Substitutions in a minibinder against a Haloferacales HK97 gp10 family phage protein

The target is an HK97 gp10 family phage protein from Haloferacales.

Target sequence: METHGTIAPASLDEAEAAFDRVGPTAQVVVRETAKAMEFDREEYSERVTGDVIETVRNALFAESLSVTVGTRAEFDDWRSTHEEYVVVELGNPDVERVAWHAVPFAETVLATTFQNEEDAAVSTLRRNAFGRVYRDALLGEEAEGDDDASAGADDDTATDAAGTDGDATGADR

Starting binder sequence: QEEDEFEKLLEAFIKKLRKAFRPLLDAVEEGKDPKKLRKPVEKFARIVKEFIKLFRLEFGEERRRRRRRR

Structure prediction before any mutation:
């Protein structure tokens, strides 16, 4: 049983702190890569948008998530002491190797089974953990919180706000 | 000899970053279709992780020292 990666937040506050630390790193890396491509100031401002930086930030956070790799028996043993966790398992249940990531503040554990391709399974697990758990917790608050207050229209309640920028992904894409 | 290997490693990382960056830019500009974003984004992020790990002592310390000037 081995553990890979460094981001294993025990609370939403810890997750937010880790996410905030990744932001400046994403920005620096994107800027330095654009310099290495010899982007001048005009090309940088046209192509290196906020969407690019956010995309890199999200991917860096996801790829840094701590993942435990073990056997089915080891994962089942872990579950036996964490029965309050909802289990989201992807992959063929009949294989012996499991990668998992627990999210205590969401009482959720995500797992991906695999036979031979550990690196692919770990990447799939990290992507799914971010998309299923962390995206709503981190970006929903950021998009609707203290930022610029698109007041009321895309309030982060369960309201249907279809067609606005906060819910545009559901309405347009 | 080790300096030559380090400089070649640095150049290889920069080349990998440049190659991965343009597809990422293109995918984002094309409307951020999740199907078209997944591979370029993951590839770029993995290269970035390796870059940060490799250069943490050489590159990141100098930048953090500049930012910590208060």

All structures and binding outcomes here are computed rather than measured, resting on how well each predicted interface scores.

The first design carries Ile52Leu, and the prediction flags a large affinity gain over the starting binder. Both side chains pack against target Thr25 from the binder's second helix. The pose shifts, though, and binder Phe59 picks up a contact with target Val22. Moving the branch point one carbon away from the backbone may let this end of the binder settle more snugly. Leu52 is kept, and this design becomes the parent sequence, meaning the best so far and the one the next substitution is made on.

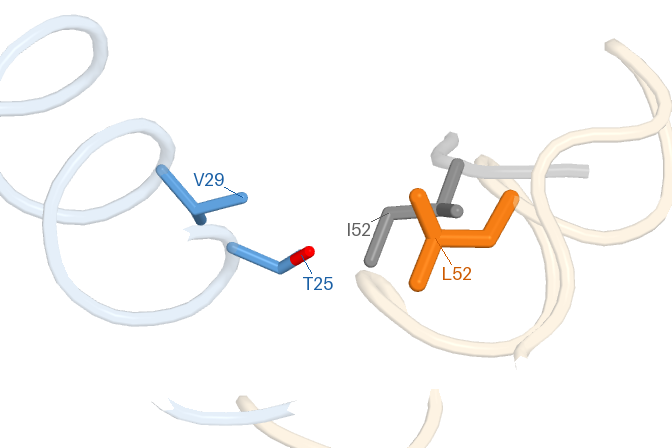
Ile52Leu with target Thr25 and Val29, showing the old side chain in gray, the new one in orange and the target's residues in blue. Dashes in these pictures mark polar contacts in a single prediction; a bond that most other predictions lack is treated as absent in the text.

With Phe59His, predicted affinity falls below that of the parent sequence. Phe59 sits in a binder loop and lies against target Val22 and Thr25, whereas histidine makes no lasting contact and the pose moves. The smaller, more polar ring is probably a poorer partner for their methyl groups. Phe59 stays.

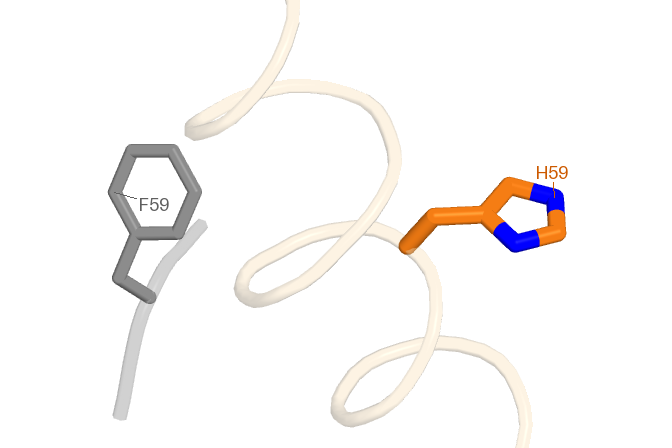
Phe59His, with the old binder laid onto the new pose and no target residue near enough to draw.

Here's what Phe21Val does in the model: it lowers affinity sharply. Phe21, on the binder's first helix, nestles among target Val30, Thr33, Ala34, Met37 and Val52. The variant has no reliable predicted placement on the target, so there are no new contacts to inspect. Valine is likely too short to fill this largely hydrophobic site, and it is not carried forward.

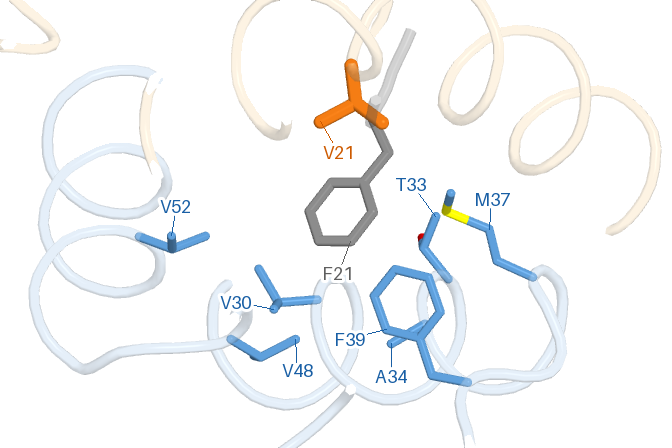
Phe21Val laid onto the earlier pose, with target Val30, Thr33, Ala34, Met37, Phe39, Val48 and Val52.

The Glu29Met design's computed affinity appears much lower than the parent sequence's. Glu29, also on the first helix, forms a salt bridge with target Arg47, and with methionine the binding arrangement becomes uncertain. Methionine has similar reach but no charge, which suggests that the charge pairing matters, even though binder Asp26 also pairs with Arg47 in the starting design. Glu29 remains.

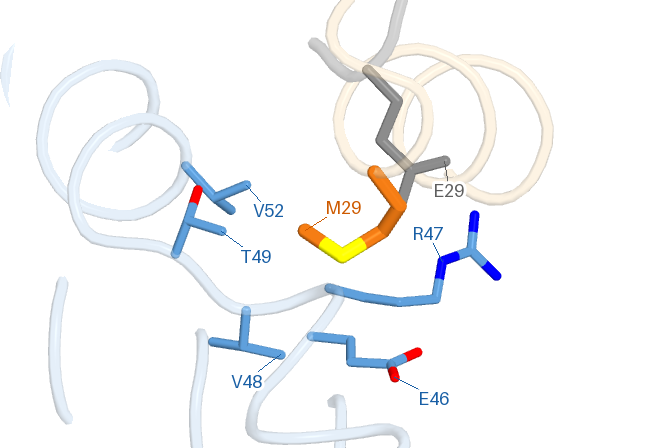
Glu29Met laid onto the earlier pose, with target Glu46, Arg47, Val48, Thr49 and Val52.

Grafting Lys39Arg onto the parent sequence is predicted to loosen its grip greatly. Lys39, on the second helix, only grazes Asp154, Asp155 and Asp156 in the target's acidic tail, and the arginine variant yields no convincing complex. The positive charge is preserved and the original contacts are faint, so they don't explain the loss. The lysine is retained.

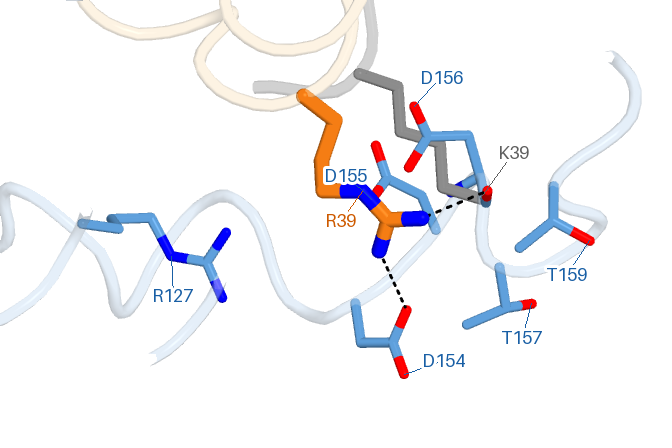
Lys39Arg with target Arg127, Asp154, Asp155, Asp156, Thr157 and Thr159.

Predicted binding after Phe21Leu is far weaker. The model cannot place this design with any certainty, although leucine is hydrophobic and reaches farther than valine. Hydrophobicity alone seems insufficient, and it may take a broad, flat ring to span the site from target Val30 and Thr33 across to Met37 and Val52. The parent sequence keeps Phe21.

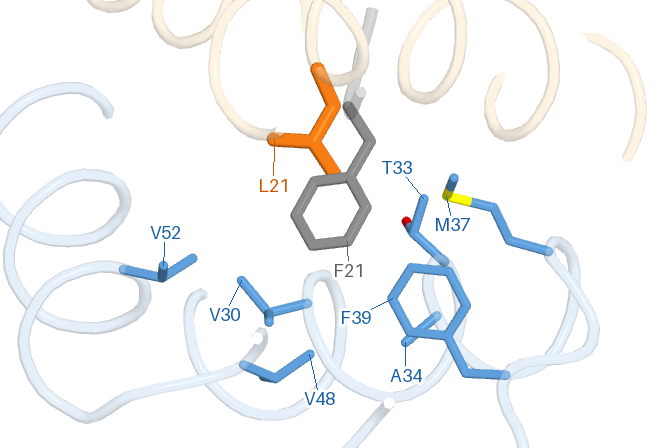
Phe21Leu laid onto the earlier pose, with target Val30, Thr33, Ala34, Met37, Phe39, Val48 and Val52.

For Glu42Lys, the prediction flags a large affinity loss. Glu42, on the second helix, makes a salt bridge with target Arg127 while sitting near the like-charged target Glu63. Lysine could in principle pair with Glu63, but no dependable pose emerges. The likely cost is trading attraction to Arg127 for repulsion, so the substitution is dropped.

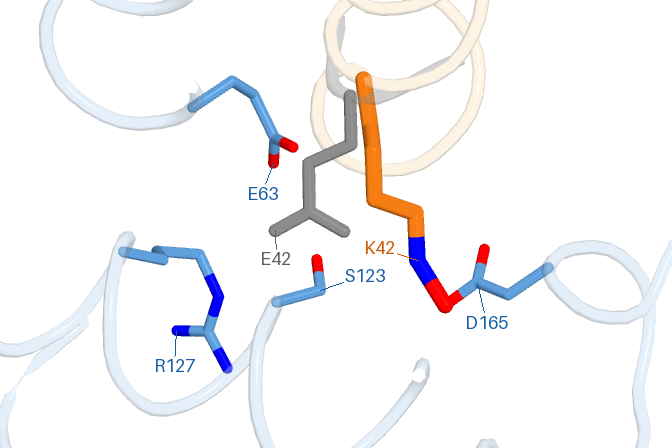
Glu42Lys with target Glu63, Ser123, Arg127 and Asp165.

With Pro34Val, modelled affinity is diminished relative to the parent sequence. Neither residue holds a contact with the target from this spot at the start of the second helix. However, the pose shifts and binder Lys32, in the loop just before it, loses its packing and salt bridge with target Asp51. The effect looks indirect, perhaps because valine alters the turn between the helices. Pro34 stays.

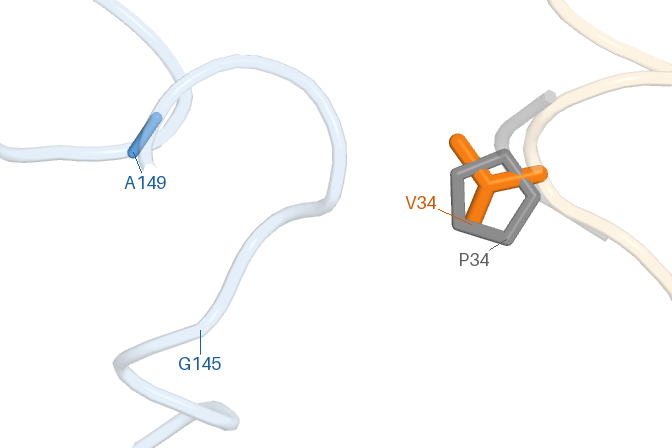
Pro34Val with target Gly145 and Ala149.

Here's what Ala45Glu is expected to do: weaken binding severely. Ala45, on the second helix, fits against target Ala59 and Glu63, and the glutamate design has no trustworthy docked structure. It would put a longer side chain into a tight space and a negative charge beside Glu63. Either could be responsible, and this design cannot separate the two. Alanine is retained.

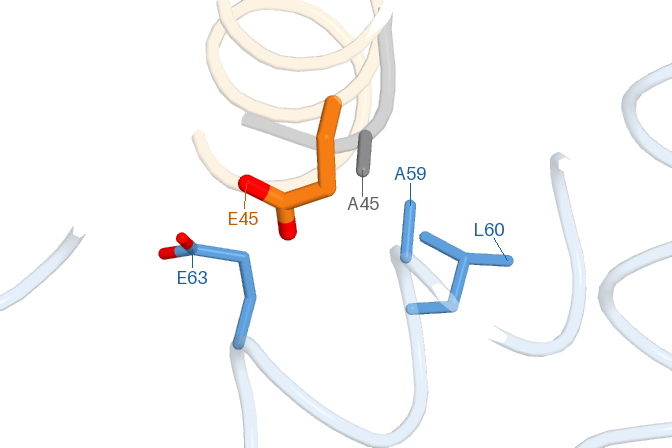
Ala45Glu with target Ala59, Leu60 and Glu63.

The Pro34Glu design seems to have about the same predicted affinity as the parent sequence. Where proline makes no steady contact, glutamate brushes target Arg127, and the pose moves. Proline is apparently not essential here. Glutamate is generally comfortable at the start of a helix and beta-branched valine less so, which could account for their different outcomes. With no clear gain, the parent sequence is unchanged.

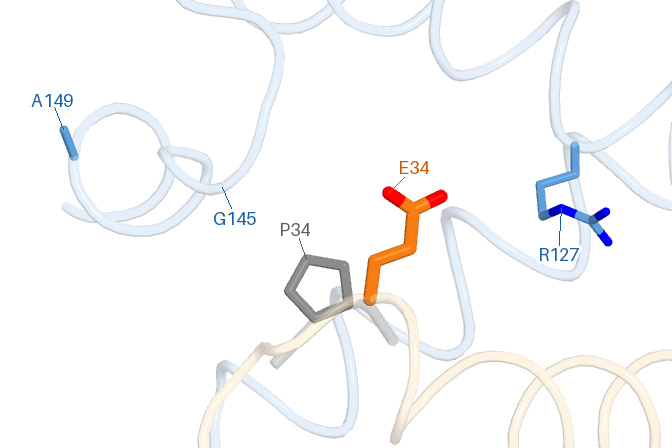
Pro34Glu with target Arg127, Gly145 and Ala149.

Putting Leu25Tyr into the parent sequence greatly loosens its modelled hold on the target. Leu25, on the first helix, tucks against target Phe39, Arg47 and Val52, while the tyrosine design finds no well-defined position. A rigid ring tipped with a hydroxyl is probably too long or too polar for the space that leucine fills. Leu25 remains.

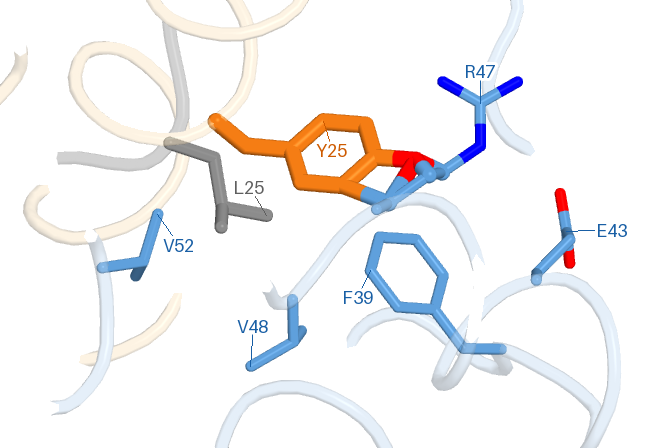
Leu25Tyr with target Phe39, Glu43, Arg47, Val48 and Val52.

Binding after Arg22His is computed to be weaker. Arg22, on the first helix, rests on target Met37 and lies close to the like-charged target Arg47. Histidine keeps the Met37 contact and removes that apparent repulsion, with a shift in pose, so the contacts alone don't account for the decline. Arginine's long, flexible chain may simply cover the methionine better. Arg22 is kept.

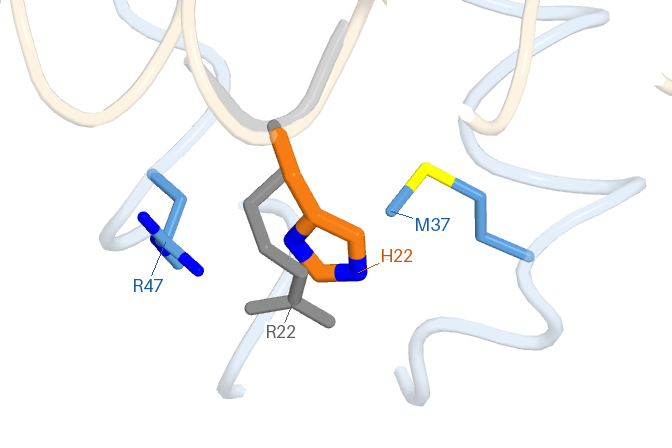
Arg22His with target Met37 and Arg47.

Leu52Arg is flagged for a large loss of predicted affinity. Leu52 packs against target Thr25, as isoleucine did before it, but with arginine the model no longer settles on a complex. The position seems to need a compact nonpolar side chain of the right shape, and a long, charged one would be hard to bury there. Leucine stays.

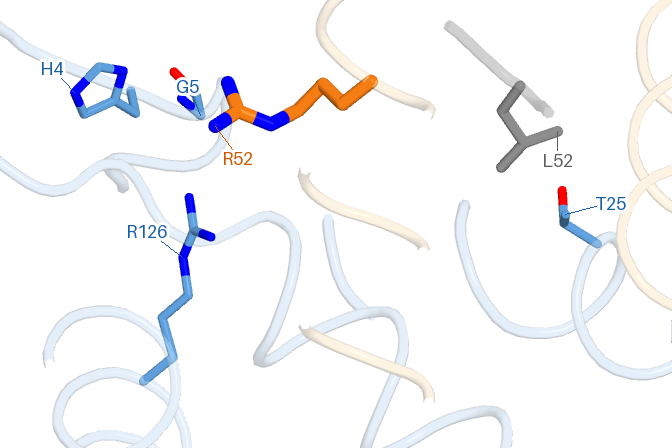
Leu52Arg laid onto the earlier pose, with target His4, Gly5, Thr25 and Arg126.

With Phe21Gln, expected affinity is far below that of the parent sequence. Once again, replacing the ring that sits among target Val30, Thr33, Ala34, Met37 and Val52 leaves no credible binding mode. Like valine and leucine, glutamine lacks the aromatic bulk, and its amide would presumably find few hydrogen-bond partners here. It is not carried forward.

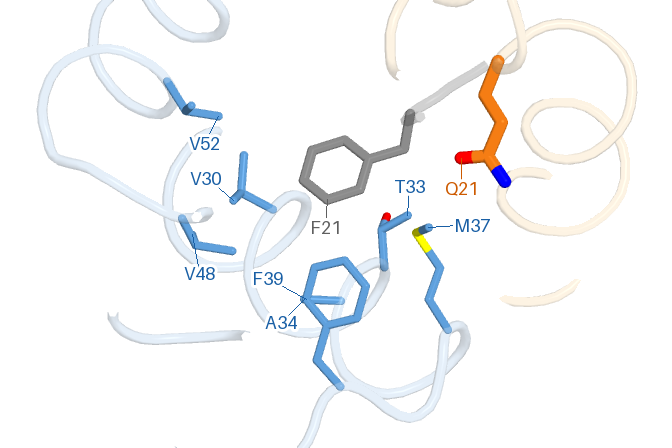
Phe21Gln laid onto the earlier pose, with target Val30, Thr33, Ala34, Met37, Phe39, Val48 and Val52.

Here's what Glu62Ala does to the binder: it raises predicted affinity. Glu62, in the loop beyond the second helix, makes only glancing contact with target Thr6, and alanine has no persistent contact at all. No new interaction explains the gain, though removing a negative charge might help against such an acidic target. Ala62 joins Leu52 in the new parent sequence.

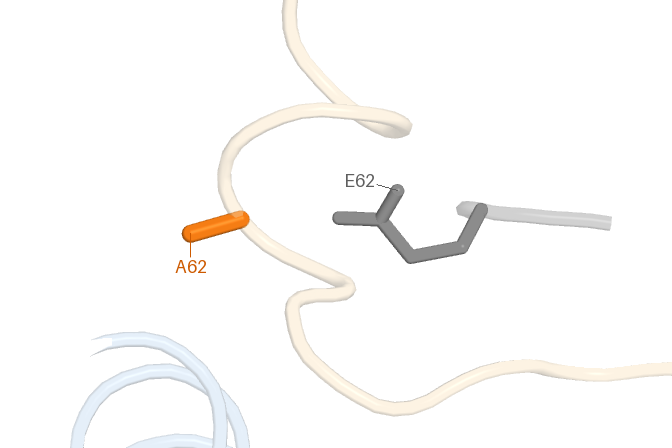
Glu62Ala, with the old binder laid onto the new pose and no target residue near enough to draw.

Made on this updated parent sequence, Phe21Val appears to give much lower computed affinity. Phe21 now contacts target Val30, Thr33, Ala34, Met37 and Phe39, and the valine design again cannot be positioned reliably. The gain from Ala62 does not seem to make up for an underfilled site, so Phe21 stays.

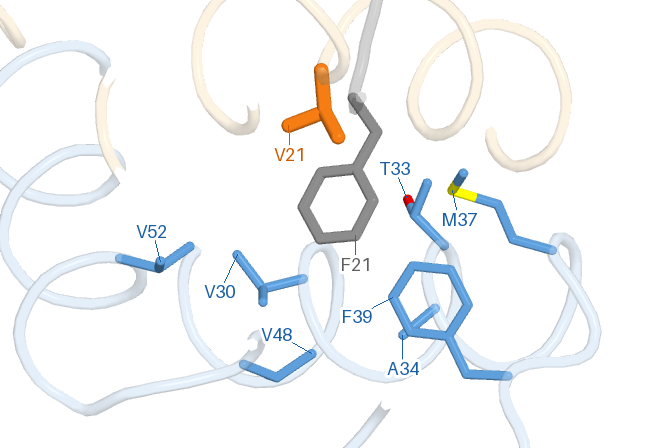
Phe21Val in the Ala62 background, laid onto the earlier pose, with target Val30, Thr33, Ala34, Met37, Phe39, Val48 and Val52.

Grafting Lys49Ile onto the parent sequence improves its predicted grip. Lys49, on the second helix, packs against target Glu63 and hydrogen-bonds to its backbone, but also lies near the positive target Arg126. Isoleucine gives up the hydrogen bond, keeps the Glu63 packing and adds contact with target Leu60. Extra hydrophobic packing and relief from repulsion plausibly outweigh the lost bond. Ile49 is kept.

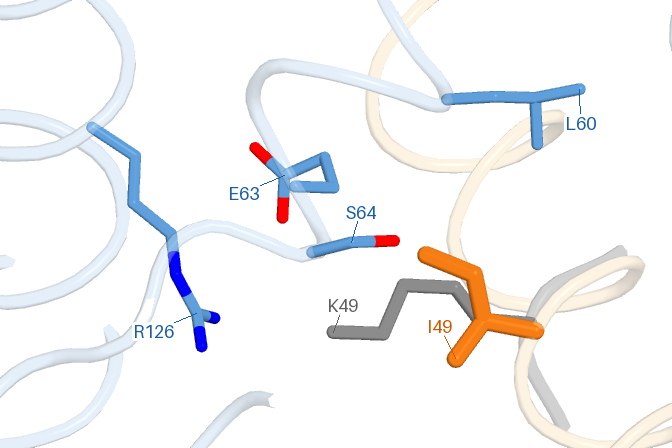
Lys49Ile with target Leu60, Glu63, Ser64 and Arg126.

The best design overall combines Ile52Leu, Glu62Ala and Lys49Ile. It is predicted to bind far better than the starting binder, and its interface is modelled with confidence.

Final binder sequence: QEEDEFEKLLEAFIKKLRKAFRPLLDAVEEGKDPKKLRKPVEKFARIVIEFLKLFRLEFGEARRRRRRRR

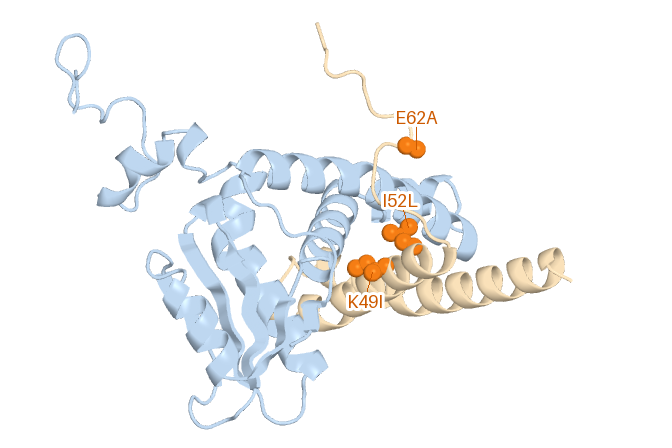
The whole final complex, with the target in pale blue, the binder in pale orange and the side chains that differ from the start as orange spheres.

Against this target, the predictions favor two helices laying closely fitted nonpolar side chains on a mostly helical surface. On the binder's first helix, they favor phenylalanine at 21 for the site around target Val30, Thr33, Ala34 and Met37, and leucine at 25 against target Phe39 and Val52. On the second helix and the loop after it, they favor a small alanine at 45 facing target Ala59, isoleucine at 49 on target Leu60, leucine at 52 on target Thr25, and phenylalanine at 59 over target Val22 and Thr25. Binder Phe44 and Val48 also pack against the target, but are untested.

Around that core, the predictions favor acidic side chains facing the target's arginines, with binder Glu29 pairing with Arg47 and binder Glu42 with Arg127. Keeping the salt bridge from binder Lys32 to target Asp51 also looks useful. For less clear reasons, they prefer arginine at binder position 22, lysine at 39 and alanine at 62, while 34 accepts proline or glutamate. They argue against smaller or more polar replacements for Phe21 and Phe59, tyrosine at 25, valine at 34, long charged side chains at 45 or 52, and removing or reversing the charges that meet the target's arginines.